Interviewer: A tyrosine sits on a loop at the edge of this site on the DUF1934 domain-containing protein from Gemella.

The target sequence is: MDSKIKITTYVDSEKIHEESYLGSFLEQTSSEKISYSDKNNKKIKIFIDKIKESVSIEKDDSKMYLAYTKTSNDYSTQYGQMKLETQLVNISKKTKNNLTLYEIVYNIHFGSNDKQKNKLKILVKNI

The starting minibinder, 64 residues long, is: MTEREEFEASYQFIKQAAKDNGLKVSDKDTRDMANIVVALDFSGGAYKTLRRLARELIIVAKNN

Folding the sequences together gives this model.
Amino acid sequence: MDSKIKITTYVDSEKIHEESYLGSFLEQTSSEKISYSDKNNKKIKIFIDKIKESVSIEKDDSKMYLAYTKTSNDYSTQYGQMKLETQLVNISKKTKNNLTLYEIVYNIHFGSNDKQKNKLKILVKNI
Amino acid sequence: MTEREEFEASYQFIKQAAKDNGLKVSDKDTRDMANIVVALDFSGGAYKTLRRLARELIIVAKNN
Repeated sequence: MDSKIKITTYVDSEKIHEESYLGSFLEQTSSEKISYSDKNNKKIKIFIDKIKESVSIEKDDSKMYLAYTKTSNDYSTQYGQMKLETQLVNISKKTKNNLTLYEIVYNIHFGSNDKQKNKLKILVKNI
Repeated sequence: MTEREEFEASYQFIKQAAKDNGLKVSDKDTRDMANIVVALDFSGGAYKTLRRLARELIIVAKNN
């Protein structure tokens, strides 16, 4: 259950951040869960649904949902609604020995037709 | 310096970007937008996400 979890993030094909955490990895028949606390003590939970082919990421009380169908995440401001949409592009999983590697590619669409291309790599080493 | 540094930097950036464009942004909206950056920055690009989010706020404000 205890795992070393390395998170590597890319934005517009550029590696932005890479850090390792101590956390947990739970494999179930239809889903997988990765949990850790970041260096700011925010609890991170990543749920991968193998049937729906979707990813849910929780940071304390915030949630981001990634599915191949665009998911809207509207935010109300004093000036009106900001429209933010997420869309999953690809999930891959590779397992070798005690290592599991996820690569999750997704886009964030801003209402102004601006698009951010993101990749999240998650390397899990069972302890 | 390490505890909320990223959140505080995001907060100050949003506040300054709004000010540079003649917008008034409440403390609540600024905090909420900084939290959106944290949620979206899980992908690792806080400053790129932050600039895009601030630009979107400005566009929404202009179209209001």

Designer: Every structure and binding effect here is computed rather than measured, so any of them may be mistaken.

Interviewer: Do the binder edits Ile36 to Val, Thr49 to Lys, Glu56 to Leu and Leu57 to Tyr together gain affinity?

Designer: No, predicted affinity falls. The original residues reach target Tyr75, Gln116, Ser112 and Met82, mixing packing with hydrogen bonds. The variant has no reliable placement, and no single edit can be blamed.

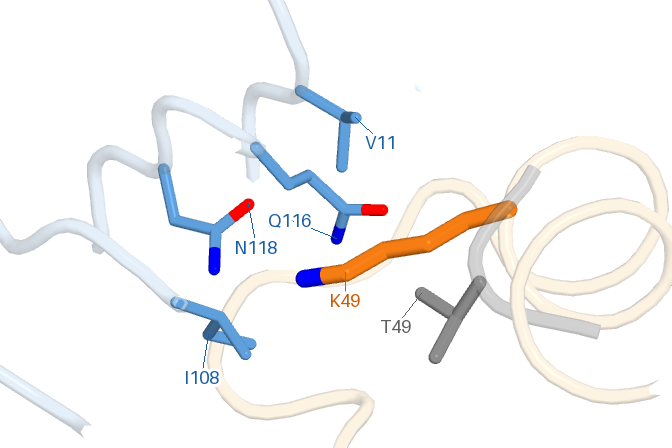
Thr49 to Lys is overlaid on the earlier pose near target Gln116 and Asn118, with the old side chain gray, the new orange and target residues blue. The close-ups each come from a single predicted structure, whose polar contacts are dashed; some don't hold up in repeat predictions, and the text doesn't count them.

Interviewer: Summarise the consequence of Phe42 to Lys with Lys48 to Glu.

Designer: Reduced predicted binding, with an uncertain pose. Loop residue Phe42 lies against target Ile44, Ile46 and Ile57, while binder Lys48 pairs with target Glu14. Charging a greasy contact and reversing a salt bridge could both hurt.

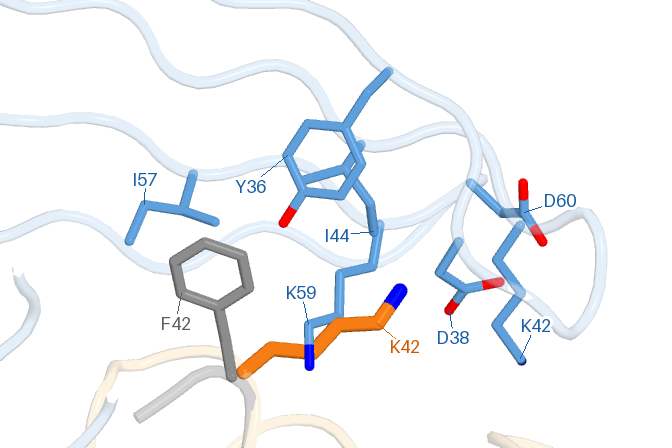
Phe42 to Lys is overlaid on the earlier pose near target Ile44, Ile57 and Lys59.

Interviewer: How does Leu50 to Tyr affect recognition?

Designer: Predicted recognition improves, making this the current lead. Neither side chain at this helix 3 position steadily touches the target, so the benefit may be indirect. Binder Phe42 gains packing with target Thr9, and binder Lys48 a hydrogen bond to the target's Val11 backbone.

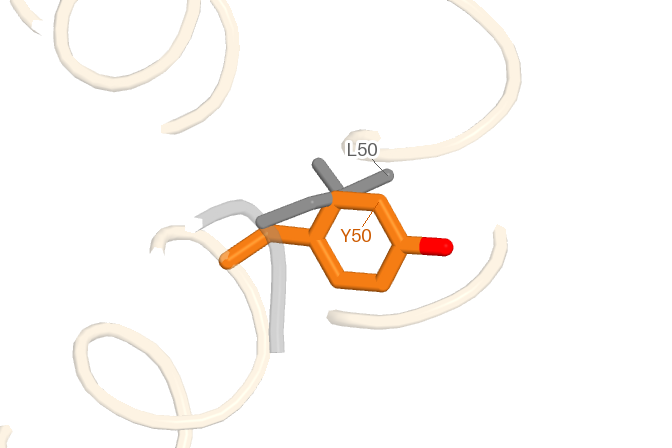
Leu50 to Tyr is shown with no target residue close enough to draw.

Interviewer: Is Arg55 to Lys worse than the current lead?

Designer: No, it is predicted to be about equivalent, and Arg55 stays. Its salt bridge from helix 3 to target Asp114 fades to a marginal touch with lysine, suggesting that this pairing adds little.

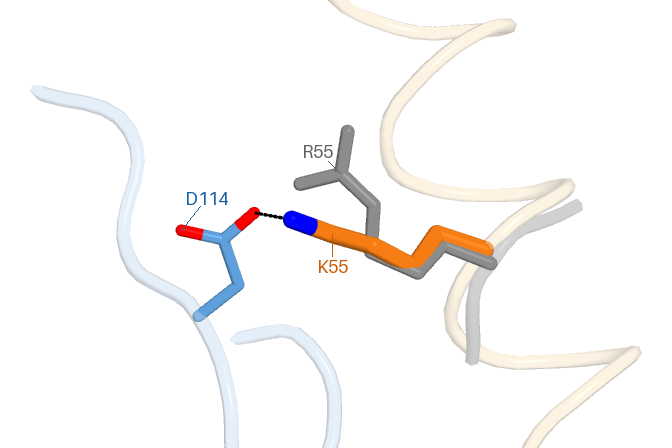
Arg55 to Lys is shown beside target Asp114.

Interviewer: Does Leu53 to Phe raise affinity?

Designer: No, predicted affinity drops sharply. Both side chains reach from helix 3 to target Met82, Leu84 and Phe110, but binder Met33 loses target Met82 and binder Phe42 loses target Ile46. The larger ring may disturb packing around it.

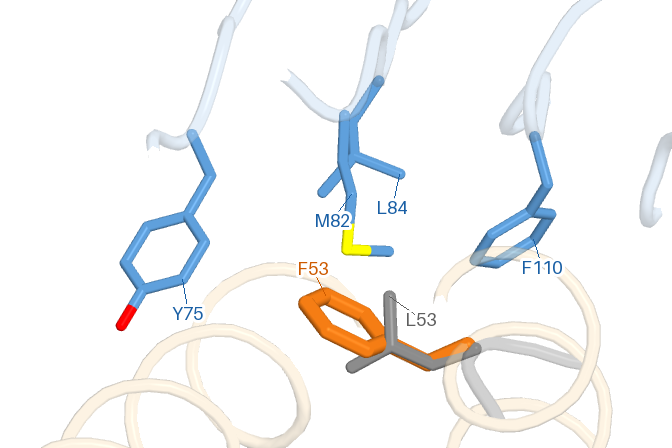
Leu53 to Phe is shown with target Met82, Leu84 and Phe110.

Interviewer: Sum up Asp29 to Thr with Asp32 to Pro.

Designer: Greatly enhanced predicted binding, and both helix 2 edits join the current lead. Position 29 trades a hydrogen bond to the target's Gln78 backbone for packing against its loop tyrosine, Tyr79. Pro32 grazes that loop, where Asp32 has no steady contact. The binder shifts, bringing its Met33 onto Tyr79 and its Glu3 to target Asn40. Covering the aromatic ring may explain the gain, though neither edit is isolated.

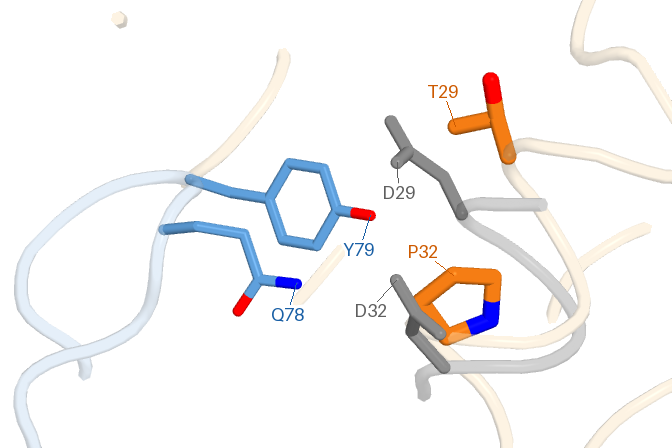
Asp29 to Thr and Asp32 to Pro appear near target Gln78 and Tyr79, with the old binder overlaid on the new pose.

Interviewer: What happens to recognition with Ile36 to Asn, Ser43 to Tyr, Val60 to Gln and Asn64 to Val?

Designer: It suffers badly in the prediction, and no dependable pose emerges. In the current lead, Ile36, Val60 and Asn64 cover the target's Tyr79 loop, while binder Ser43 hydrogen-bonds to target Asn118. Making nonpolar contacts polar may contribute.

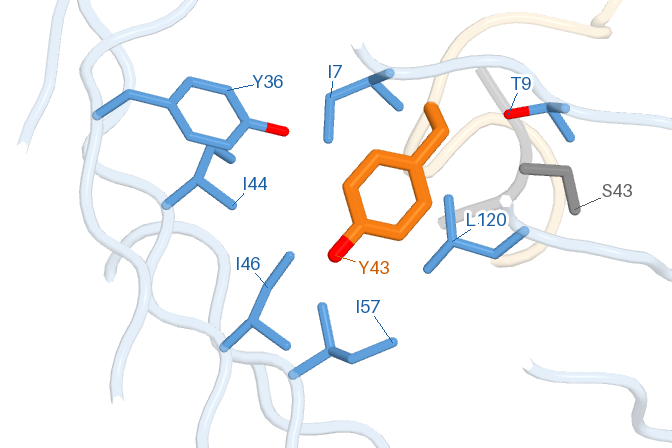
Ser43 to Tyr is shown with target Thr9, Ile57 and Leu120.

Interviewer: Is Thr29 to Val with Ile36 to Trp worse than the current lead?

Designer: Yes, predicted binding is far worse. Both positions leave target Tyr79, Val29 for target Thr77 and Trp36 for target Tyr75 and Ile108. Binder Met33 loses Tyr79 too, and the new contacts apparently cannot compensate.

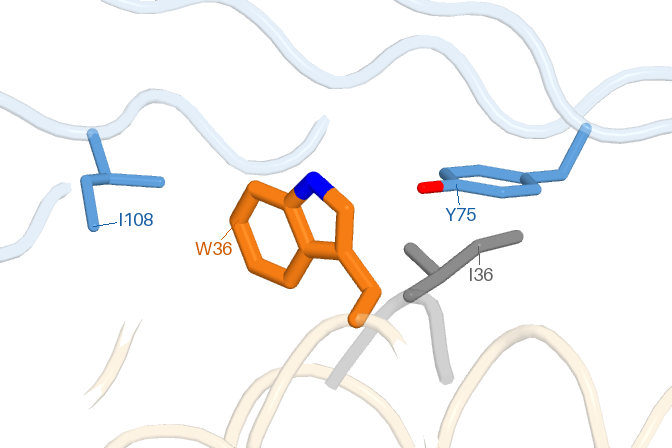
Ile36 to Trp appears near target Tyr75 and Ile108, with the old binder overlaid on the new pose.

Interviewer: Do Phe42 to Asp, Ser43 to Tyr, Leu57 to Trp and Asn64 to Ser increase affinity?

Designer: No, computed affinity falls steeply, with no trustworthy pose. The edits alter packing against target Ile57, Met64, Met82 and Tyr79, plus the bond to target Asn118, so their effects cannot be separated.

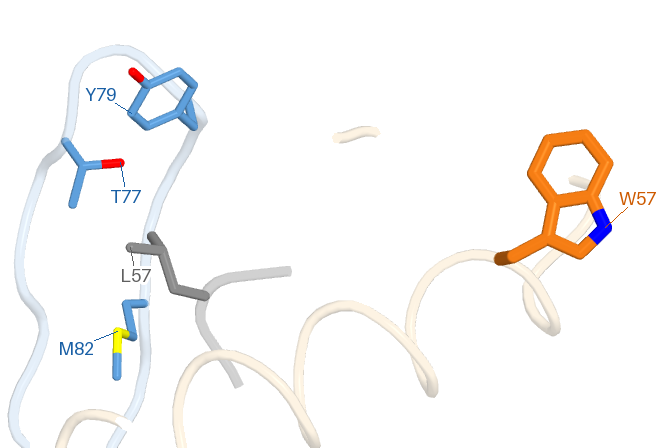
Leu57 to Trp is overlaid on the earlier pose near target Thr77, Tyr79 and Met82.

Interviewer: What is the binding consequence of Ile36 to Val with Phe42 to Tyr?

Designer: Much weaker predicted binding. The pose shifts: Tyr42 leaves the target patch around Ile57 and Met64 and only brushes target Asp38, while Val36 moves from target Thr77 and Tyr79 to Tyr75. The added hydroxyl may suit that patch poorly, but either edit could be responsible.

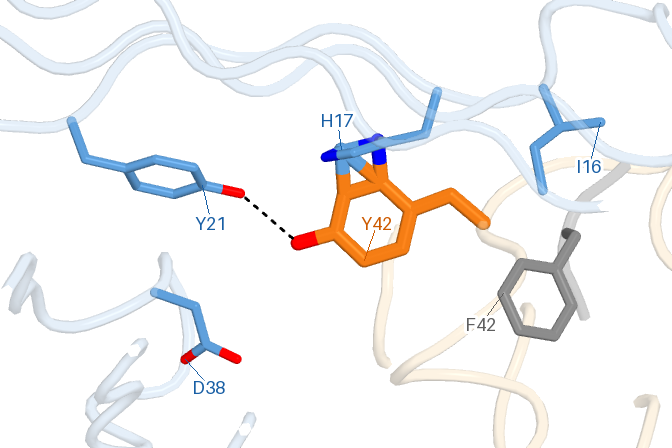
Phe42 to Tyr appears near target Ile16, His17 and Asp38, with the old binder overlaid on the new pose.

Interviewer: Help me understand recognition with Phe42 to Val alone.

Designer: It is predicted to suffer greatly. Phenylalanine spans target Ile57, Lys59, Ser62, Lys63 and Met64, whereas valine keeps only Ile57 and the binder shifts. A small branched side chain seems unable to replace the broad ring across these strands.

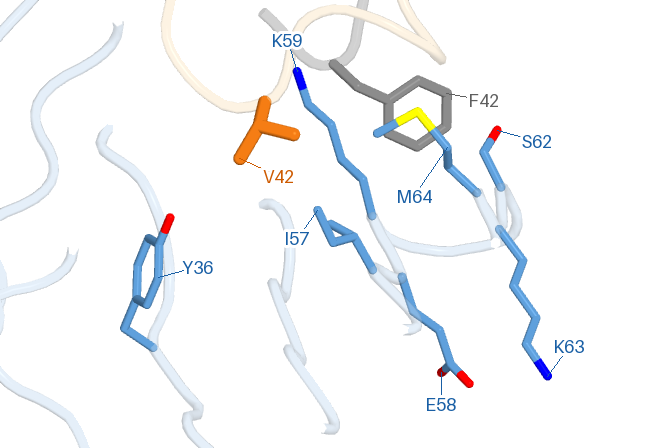
Phe42 to Val is shown with target Ile57, Lys59 and Met64.

Interviewer: Does Ala39 to Trp with Arg52 to Val bind less well than the current lead?

Designer: Yes, far less well as modelled. In a shifted pose, Trp39 on helix 2 takes the patch that binder Phe42 covers in the current lead. Val52 on helix 3 keeps target Phe110 but loses arginine's salt bridges to target Asp12 and Asp114 and its hydrogen bond to Gln116. That loss plausibly outweighs the added packing.

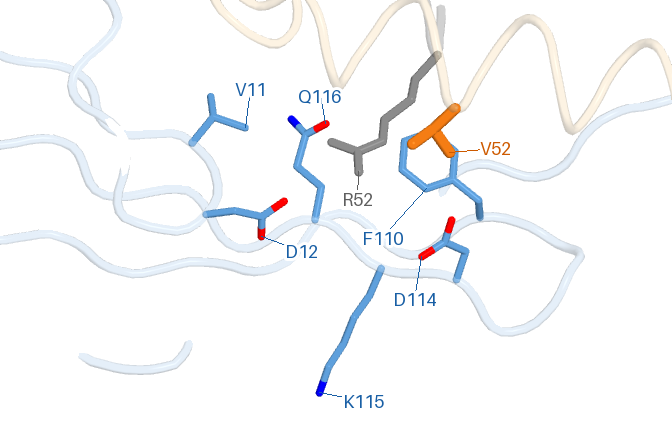
Arg52 to Val is shown with target Asp12, Phe110 and Asp114.

Interviewer: Is Thr49 to Glu with Arg52 to Thr a gain in affinity?

Designer: No, it is a large predicted loss, with the placement unresolved. Both original residues hydrogen-bond to target Gln116. Removing a positive charge and adding a negative one probably suits the target's nearby Asp12 and Asp114 poorly.

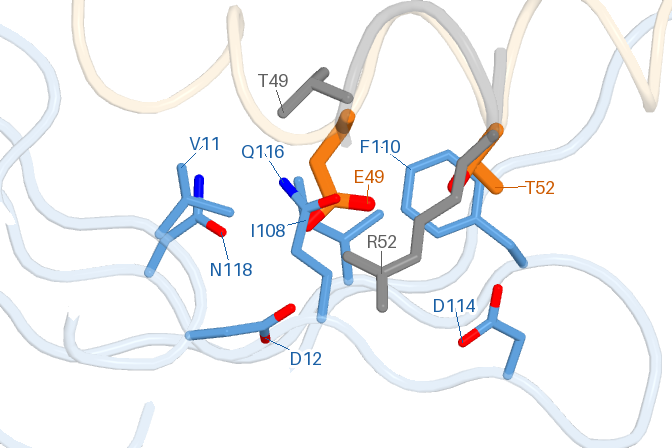
Arg52 to Thr and Thr49 to Glu are overlaid on the earlier pose near target Asp12, Asp114 and Gln116.

Interviewer: Summarise Thr29 to Asp, Ser43 to Leu, Ala46 to Ser and Tyr50 to Leu.

Designer: Essentially unaltered predicted binding, so the current lead stands. Asp29 adds a hydrogen bond to target Tyr79, and Leu43 swaps the bond to target Asn118 for packing with target Thr9, Ile57 and Leu120. Ser46 loses target Val11, and position 50 still has no steady contact. Gains and losses may cancel.

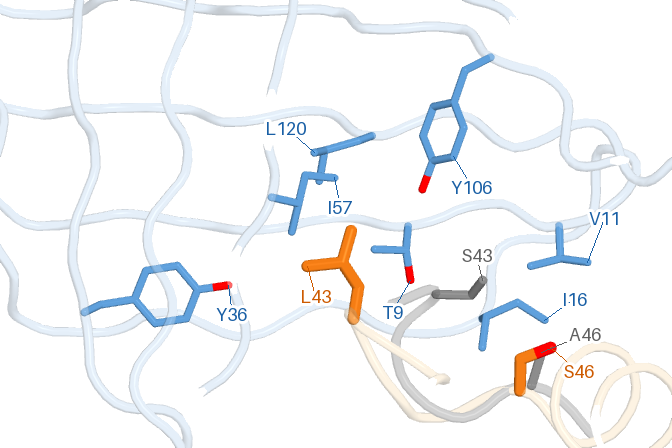
Ser43 to Leu and Ala46 to Ser are shown with target Thr9, Ile16 and Leu120.

Interviewer: What does Leu57 to Ser do to recognition?

Designer: Predicted recognition suffers severely, leaving no credible pose. Leu57 on helix 3 rests against target Met82, and a small polar serine probably cannot supply that hydrophobic contact.

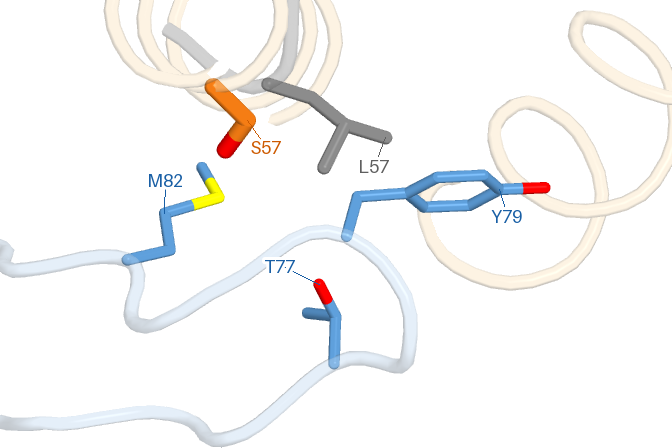
Leu57 to Ser is overlaid on the earlier pose near target Thr77, Tyr79 and Met82.

Interviewer: Is Met1 to Trp with Leu57 to Asp worse than the current lead?

Designer: Yes, far worse by prediction, and its placement is uncertain. Met1 only skims target Lys39 and Asn40, so a charge facing target Met82 is the likelier cause, consistent with the serine variant.

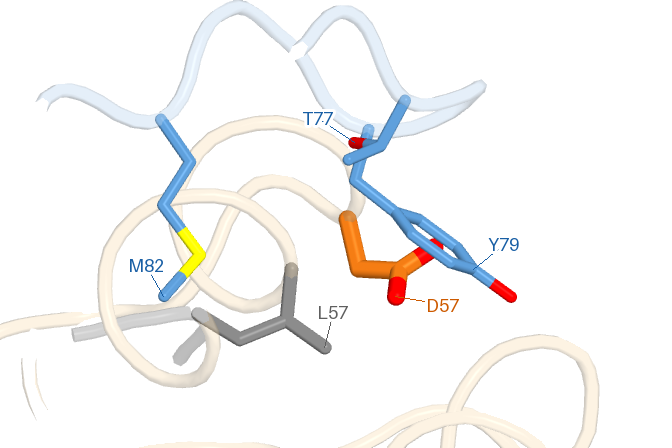
Leu57 to Asp is overlaid on the earlier pose near target Tyr79 and Met82.

Interviewer: Do Thr2 to Asn, Met33 to Asp, Ala39 to Met and Glu56 to Phe improve affinity?

Designer: No, expected affinity falls greatly, without a settled pose. Thr2 and Ala39 make only glancing contacts, but Met33 covers target Tyr79, and Glu56 meets target Phe110 and hydrogen-bonds to the Gly111 backbone. Losing either role could matter.

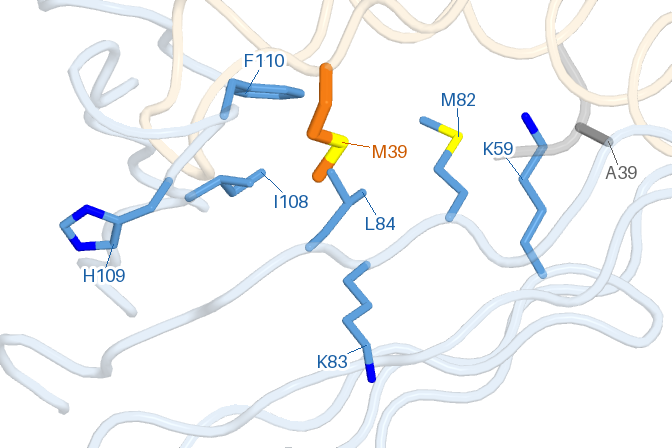
Ala39 to Met is overlaid on the earlier pose with target Lys59, Met82 and Phe110.

Interviewer: What follows from Thr29 to Asp, Asn35 to Asp, Ala46 to Ser and Ala61 to His?

Designer: Enhanced predicted binding, and all four enter the current lead. Asp29 adds hydrogen bonds to target Tyr79 while keeping the packing, and binder Pro32 now rests on that ring. His61 touches Tyr79 as alanine does, Ser46 keeps target Ile16 but loses Val11, and position 35 still lacks a steady contact. A closer fit around Tyr79 may help, but no edit earns the credit alone.

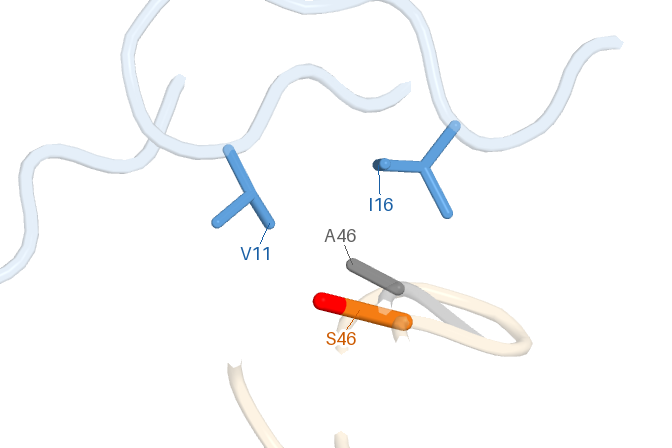
Ala46 to Ser is shown with target Val11 and Ile16.

Interviewer: How does recognition respond to Leu40 to Tyr with Leu57 to Asp?

Designer: It deteriorates sharply in the prediction, with no convincing pose. Leu40 on helix 2 contacts target Tyr75 and shares target Met82 with binder Leu57. Aspartate could explain the loss, so the effect of Tyr40 remains unclear.

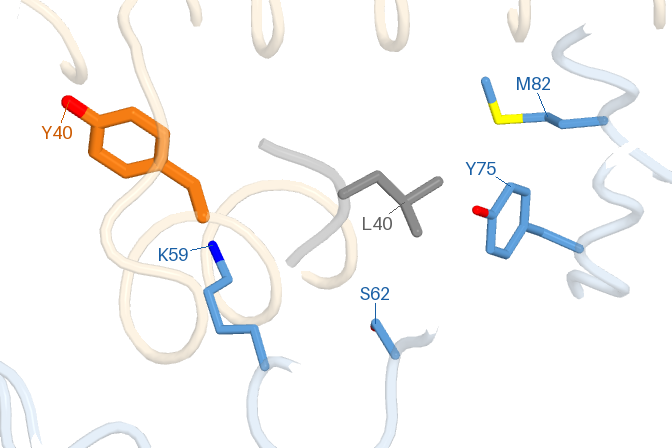
Leu40 to Tyr is overlaid on the earlier pose near target Tyr75 and Met82.

Interviewer: Which design is best overall?

Designer: The one carrying Asp32 to Pro, Asn35 to Asp, Ala46 to Ser, Leu50 to Tyr and Ala61 to His, with position 29 back at Asp. It is predicted to bind far better than the start, with a confidently modelled interface.

Its sequence is: MTEREEFEASYQFIKQAAKDNGLKVSDKDTRPMADIVVALDFSGGSYKTYRRLARELIIVHKNN

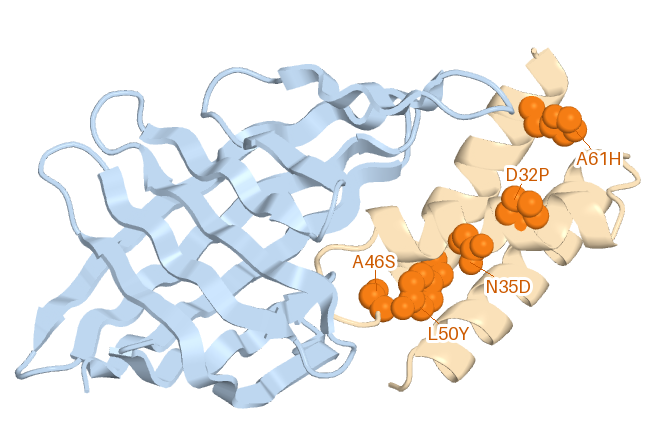
The final complex shows the target in pale blue and the binder in pale orange, with side chains that differ from the start as orange spheres.

Interviewer: What does this target want from a binder?

Designer: The predictions favor surrounding target Tyr79, here with binder Asp29, Pro32, Met33, Ile36, His61 and Asn64, combining nonpolar packing with hydrogen bonds. Single edits support binder Phe42 across the target strands bearing Ile57 and Met64, Leu53 against target Leu84 and Phe110, and Leu57 against target Met82. Combined edits suggest keeping binder Arg52 between target Asp12 and Asp114, while position 55 tolerates lysine. The predictions argue against shrinking Phe42, enlarging Leu53 to an aromatic ring, making Leu57 polar, or drawing helix 2 away from target Tyr79.